# Residue replacements in a nanobody against an Anaerococcus HicA family toxin

The target is a type II toxin-antitoxin system HicA family toxin from Anaerococcus.

Target sequence: MGNKVVKIIDKMRRQPNSISPDDAEKVLLELGFEPRTPRGSHKRFKRKSDGRWFTLVISKNPIKKYLVDEILDVVDES

Starting nanobody, numbered sequentially along the chain: QVQLVESGGGLVQAGGSLRLSCAASGSKLSLGWMGWYRQAPGKQRELVAAIISGIGTAYADSVKGRFTLSRDNAKNTVYLQMNSLKPEDTAVYYCNVGSRSDYWGQGTQVTVSS

Folding the sequences together gives this model.
């Protein structure tokens, strides 16, 4: 954990249409999500603390804005 | 509805200190992200410091070692301690709460004279 993920989240807030799948994954990992077996263009994550799933569609770079919005919602729930 | 009250700005000589406060209140308040931005005339608003619950704290490179962000969860308040102030720190400082960019305070002016 550290400055890098906080700065990615700031970028998500300012430039939600410019976020790479790799950067989105870094944030999900820091939020406690663990990767599971992918399905095609879908990368799935599960958080053990509450059983929550998150599916990241990685076929497009940058990722779709709605995925960024969903990640930010998880951040606010923390 | 979230309400933000910034305070602590003022005029200070270079090398001095100020402490900014941002008190957040409202229904269904989420405090995952709490941060400070600043905007000087003619410039874009820039991140100064932010803390994210469960993740950590980040600072702009220009303020590392001089500014310290802290929070008091019992009061839903975040503080920015600004030491060794420089004229280039002159700006309106804005508090922002929540990871979406929807909630901003009205700002507090910090003016650093040489």

All structures and binding effects here are computed predictions, and experiments might show something different.

## CDR2 and the residues around target Arg13

Step 1 makes mutant Trp33His/Ile52Met/Thr57Ser, and predicted target binding is diminished. In the starting design, binder Trp33 and Ile52 both cover target Val6 and Ile9, while Thr57 only grazes target Asn3. The variant cannot be placed reliably, so disruption of that hydrophobic cover is only a plausible cause. The starting sequence remains the working design.

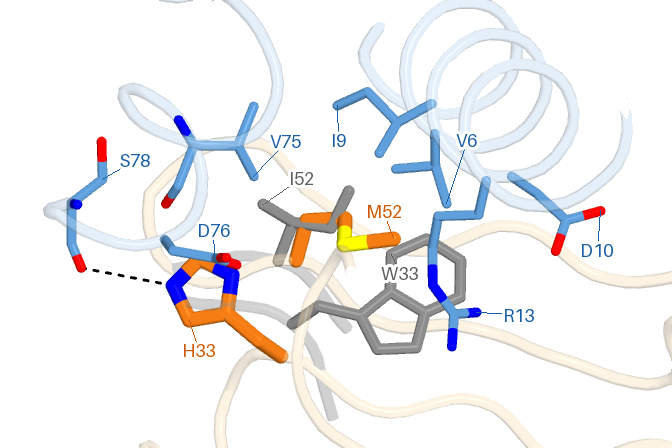
Trp33His and Ile52Met near target Val6, Ile9 and Arg13, with old side chains gray, new ones orange and target residues blue. The close-ups each come from a single predicted structure, whose polar contacts are dashed; the text goes by what most predictions agree on, which may be fewer bonds.

Step 2 examines Ile52Val, and the result is a predicted gain over the working design. The shorter side chain still meets target Val6 and Ile9, and the backbones of binder Ile55 and Thr57 gain hydrogen bonds to target Asn3. Removing one carbon may let CDR2 settle closer. Val52 is carried forward.

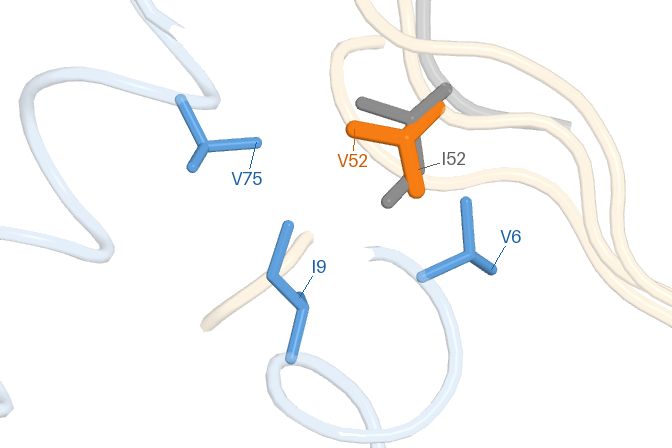
Ile52Val beside target Val6, Ile9 and Val75.

In step 3, modelled engagement of the target by the Ser30Lys/Ala58Asn/Tyr59Trp variant is essentially unchanged. Lys30 rests against target Asp76 as serine does, Asn58 adds a hydrogen bond to the target Asn3 backbone, and Trp59 leans on target Gly2. The added contacts bring no net benefit, and none of the replacements is kept.

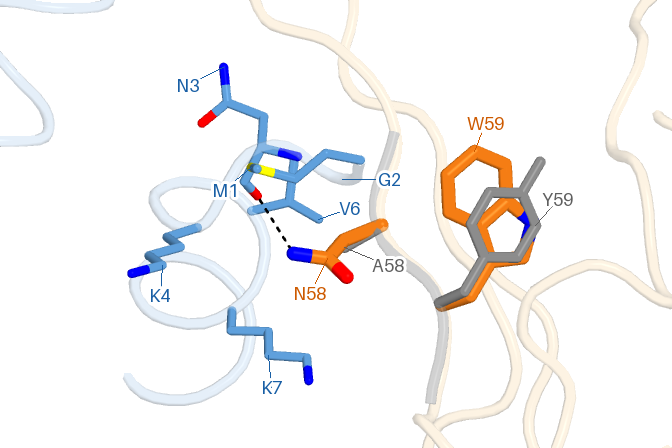
Ala58Asn and Tyr59Trp near target Gly2, Asn3, Val6 and Lys7.

In step 4, the Asn96Leu change seems to do little to predicted binding. This CDR3 residue trades a hydrogen bond to target Arg13 for packing against it. Arginine offers both a polar tip and an aliphatic stem, which may explain why either contact serves. Asn96 stays.

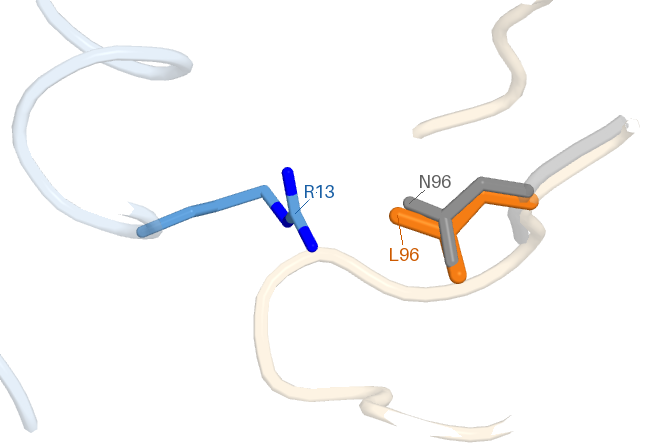
Asn96Leu beside target Arg13.

In step 5, Ala58Val weakens predicted binding. Both side chains touch target Gly2, Val6 and Lys7, but binder Thr57 loses its backbone hydrogen bond with target Asn3, and framework Leu47 parts from target Asp10. Valine branches close to the main chain and may wedge CDR2 away. It is dropped.

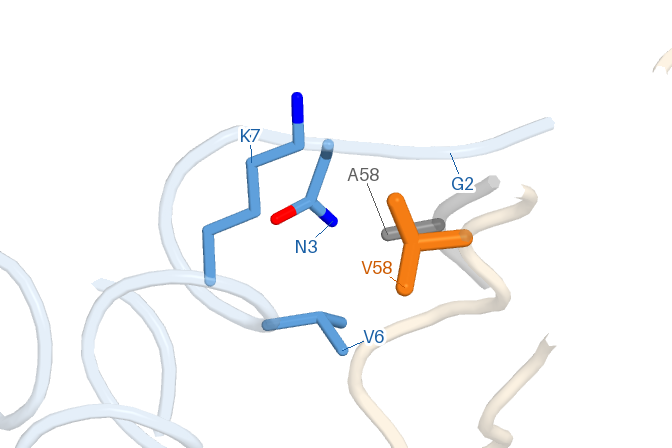
Ala58Val among target Gly2, Asn3, Val6 and Lys7.

Trp33Lys, applied in step 6, yields a binder predicted to be roughly equivalent to the working design. The CDR1 lysine preserves packing against target Ile9 and Arg13, though not Asp10, and puts a positive charge near that arginine. A new hydrogen bond from the binder Arg100 backbone to target Asp76 may help offset the repulsion. Trp33 is retained.

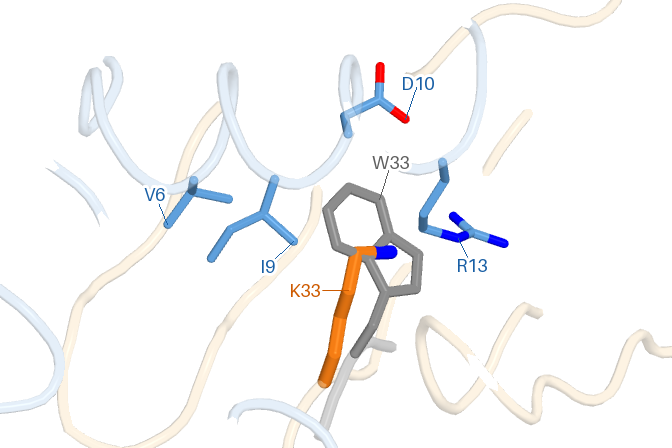
Trp33Lys near target Val6, Ile9, Asp10 and Arg13.

## The three loops, from target Asn3 to Asp76

Step 7 makes mutant Ile55Asn/Ala58Thr/Gly98Lys, and predicted binding is greatly diminished. The variant has no dependable bound structure, so any explanation rests on the old contacts. Asparagine makes a contact with target Val5 and Leu31 polar, threonine branches like valine at position 58, and lysine brings positive charge near target Arg13. Their effects cannot be separated, and all are discarded.

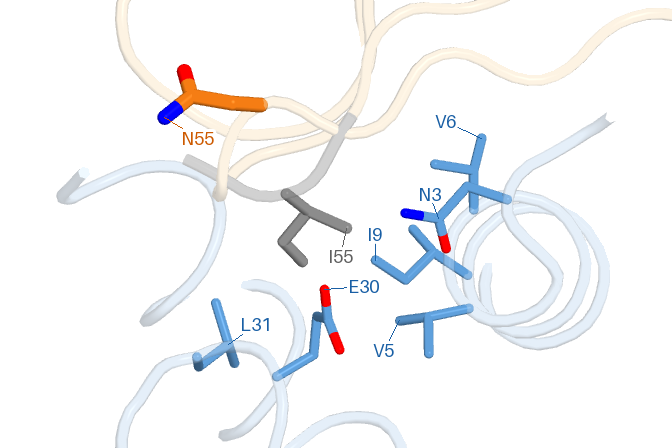
Ile55Asn near target Val5, Glu30 and Leu31, with the variant superimposed on the earlier design's pose.

Step 8 examines Gly32His/Gly54Asn/Gly98Glu, and the result is a large predicted loss. Glu98 forms a salt bridge with target Arg13 but also sits near the like charge of target Asp76. His32 packs against that aspartate in place of a backbone hydrogen bond, and Asn54 bonds to the target Ser78 backbone. Repulsion, or the removal of three flexible glycines, may outweigh the new bonds. The working design stands.

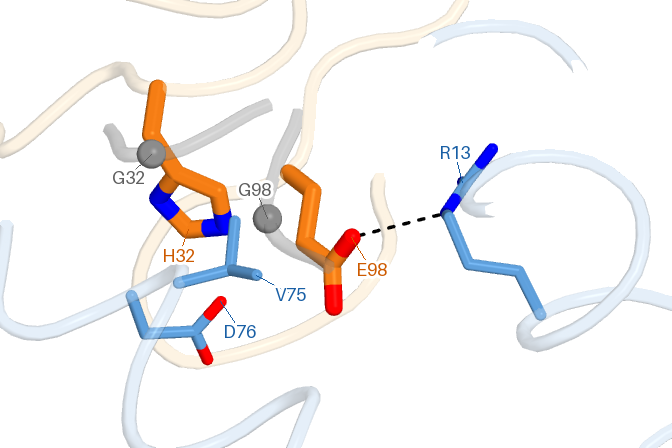
Gly32His and Gly98Glu near target Arg13, Val75 and Asp76.

In step 9, predicted engagement by the Thr57Ile/Ala58Gly/Asp102Glu variant intensifies. Whereas Asp102 has no stable contact, the longer Glu102 reaches target Arg13 and forms a salt bridge. Binder Asp61 and Arg100 also gain salt bridges, to target Lys7 and Asp69 respectively. Positions 57 and 58 now only skim the target, and two backbone hydrogen bonds to target Asn3 disappear. Better charge pairing plausibly compensates, although no single replacement can be credited. All three enter the working design.

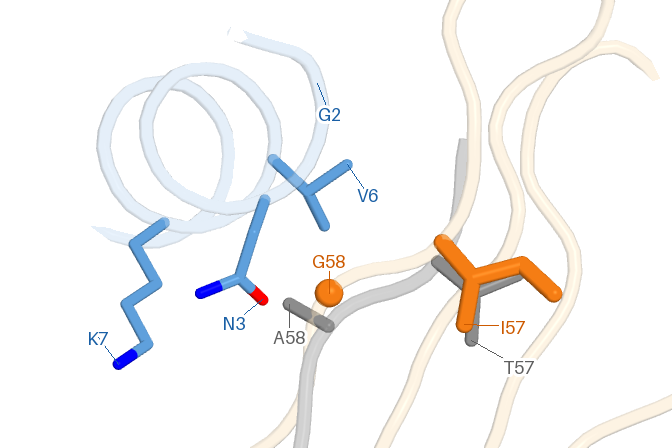
Thr57Ile and Ala58Gly beside target Gly2, Asn3, Val6 and Lys7.

In step 10, the Val52Leu/Ser99Tyr/Glu102Gln change seems to hurt predicted binding badly. Leu52 exchanges target Val6 for Val75. Tyr99 spreads over more surface but gives up serine's hydrogen bonds to target Asp76, and neutral Gln102 touches target Arg13 without a salt bridge. Extra packing apparently cannot replace these polar interactions, and the variant is set aside.

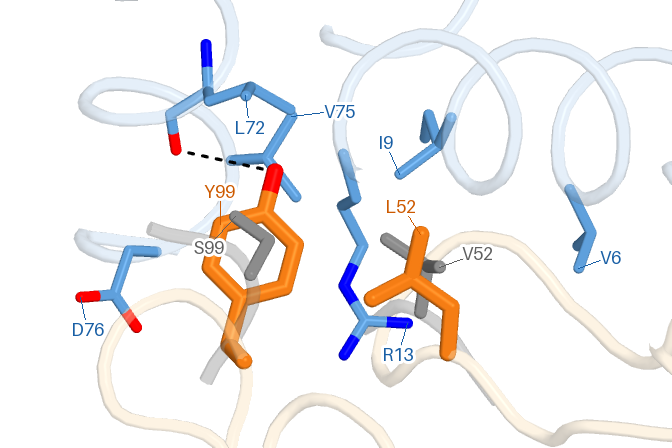
Val52Leu and Ser99Tyr among target Ile9, Arg13, Val75 and Asp76.

In step 11, Ile57Phe/Gly58Ser/Tyr59Asn sharply weakens modelled binding. Phe57 recovers a backbone bond with target Asn3, and Ser58 contacts target Gly2 and Val6, but position 59 loses its backbone bonds to target Asn3 and Lys7. CDR3 also loses bonds to target Asp76 and Arg13, suggesting that the whole nanobody shifts. The replacements are not adopted.

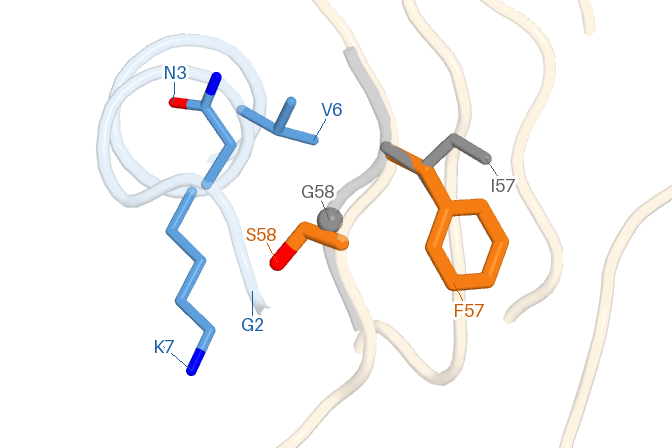
Ile57Phe and Gly58Ser near target Gly2, Asn3, Val6 and Lys7.

Ser101Asn, applied in step 12, yields a binder of about the same predicted affinity. Either residue bonds to target Asp76 through its backbone, which probably makes this side-chain swap unimportant. Ser101 stays.

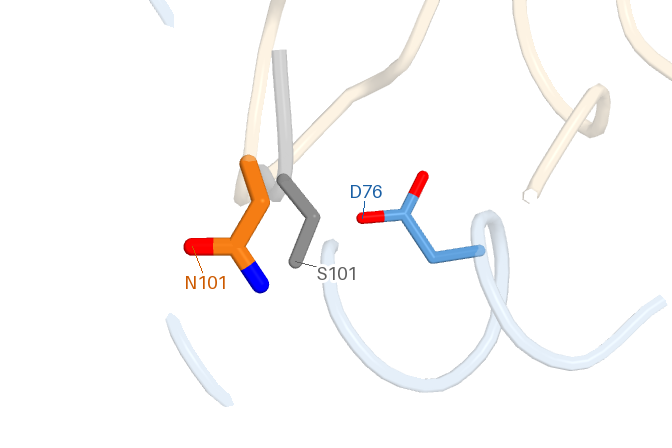
Ser101Asn beside target Asp76.

Step 13 makes mutant Gly32Tyr/Trp33Asp/Gly98Glu, and computed binding is severely diminished. No trustworthy complex emerges. Judging from the old contacts, Asp33 would put a negative charge beside target Val6, Ile9 and Asp10, a hydrophobic and acidic setting. Glu98 again accompanies a large loss, but again alongside a bulky residue at position 32, so its share is unknown. The working design is unchanged.

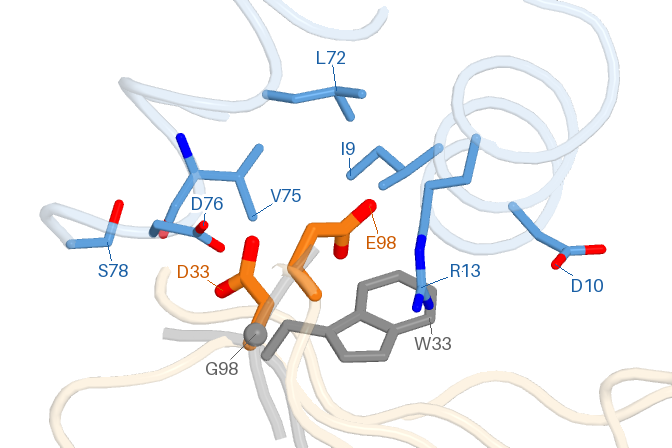
Trp33Asp and Gly98Glu near target Asp10, Arg13 and Asp76, with the variant superimposed on the earlier design's pose.

Step 14 examines Gly54Thr/Ile55Gly/Gly98Ala, and the result is a predicted gain. Thr54 turns a glancing contact with target Glu30 into a hydrogen bond, while Gly55 gives up all of isoleucine's packing. Ala98 rests against target Asp76 instead of bonding to target Arg13. Backbone bonds also form from binder Gly32 to target Asp76 and from binder Ile57 to target Asn3, so the loops may seat better overall. The three replacements are carried forward together.

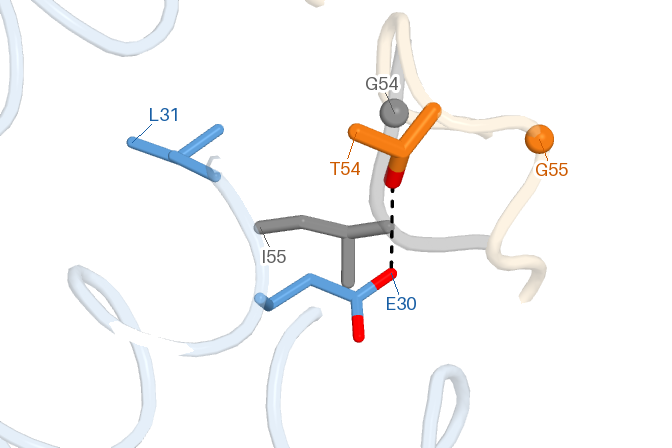
Gly54Thr and Ile55Gly near target Glu30 and Leu31, with the old binder superimposed on the new pose.

## The flanks at target Lys7 and Asp73

In step 15, predicted engagement by the Gly58His variant wanes steeply. Where glycine hardly meets the target, histidine presses against target Val6 and Lys7. Binder Tyr59 loses its backbone bond to target Asn3, and framework Tyr37 its hydrogen bond to target Arg13. The ring probably pushes the surfaces out of register. Gly58 is retained.

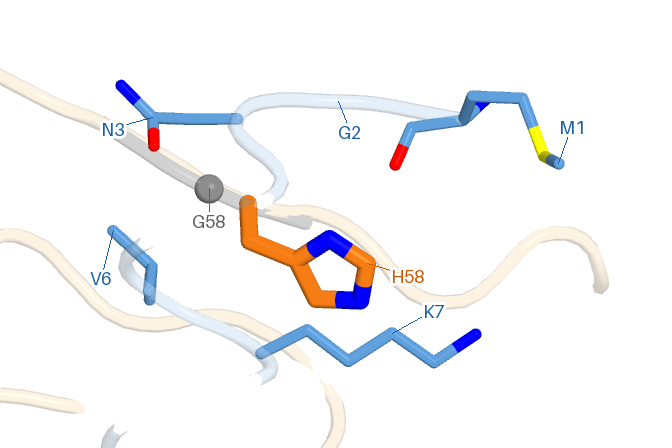
Gly58His among target Gly2, Asn3, Val6 and Lys7.

In step 16, the Arg100Pro change seems to hurt predicted binding greatly. Arginine lies against target Asp69 and Leu72, pairs with target Asp73, and bonds through its backbone to target Asp76. Proline keeps none of these contacts, plausibly because it lacks the reach, the charge and a backbone NH. Arg100 stays.

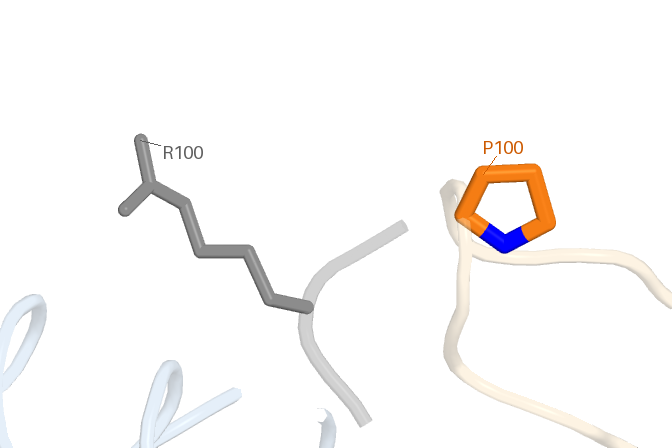
Arg100Pro, with the old binder superimposed on the new pose and no target residue near enough to draw.

## The whole interface

The best design is the one from step 14, carrying Ile52Val/Gly54Thr/Ile55Gly/Thr57Ile/Ala58Gly/Gly98Ala/Asp102Glu. It is predicted to bind far better than the starting nanobody, and its interface is modelled with confidence.

Final sequence: QVQLVESGGGLVQAGGSLRLSCAASGSKLSLGWMGWYRQAPGKQRELVAAIVSTGGIGYADSVKGRFTLSRDNAKNTVYLQMNSLKPEDTAVYYCNVASRSEYWGQGTQVTVSS

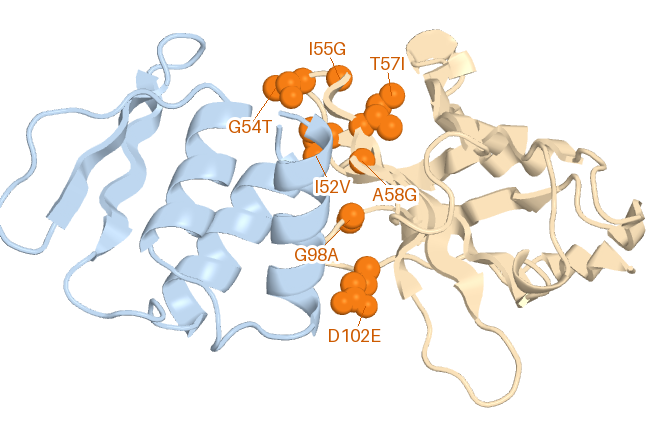
The final complex, with the target pale blue, the binder pale orange and side chains that differ from the start as orange spheres.

The predictions favor a binder whose loops lie close enough for backbone hydrogen bonds: from Ile57 and Tyr59 to target Asn3, and from Gly32, Ser99 and Arg100 to target Asp76. Compact side chains appear to suit this fit. Valine at 52 helps on its own, whereas Thr54, Gly55, Gly58 and Ala98 improve predicted binding as members of groups. Trp33 covers target Val6, Ile9 and Val75, although lysine's long side chain is tolerated there in an earlier design.

Around that patch, the predictions favor complementary polar groups: Arg100 for target Asp73, Asp61 for target Lys7, Tyr37 for target Asp10 and Arg13, and small hydroxyl side chains at 54 and 99 for target Glu30 and Asp76. Position 96 accepts asparagine or leucine. Glu102 arrives with a gain, but its salt bridge is not among the final contacts.

The predictions disfavor valine or histidine at 58 and proline at 100. With less certainty, since these occur only in combinations, they also disfavor charge at 98, aspartate at 33 and aromatic rings at 32 or 99. Added packing generally does not pay when it displaces the surrounding hydrogen bonds and salt bridges.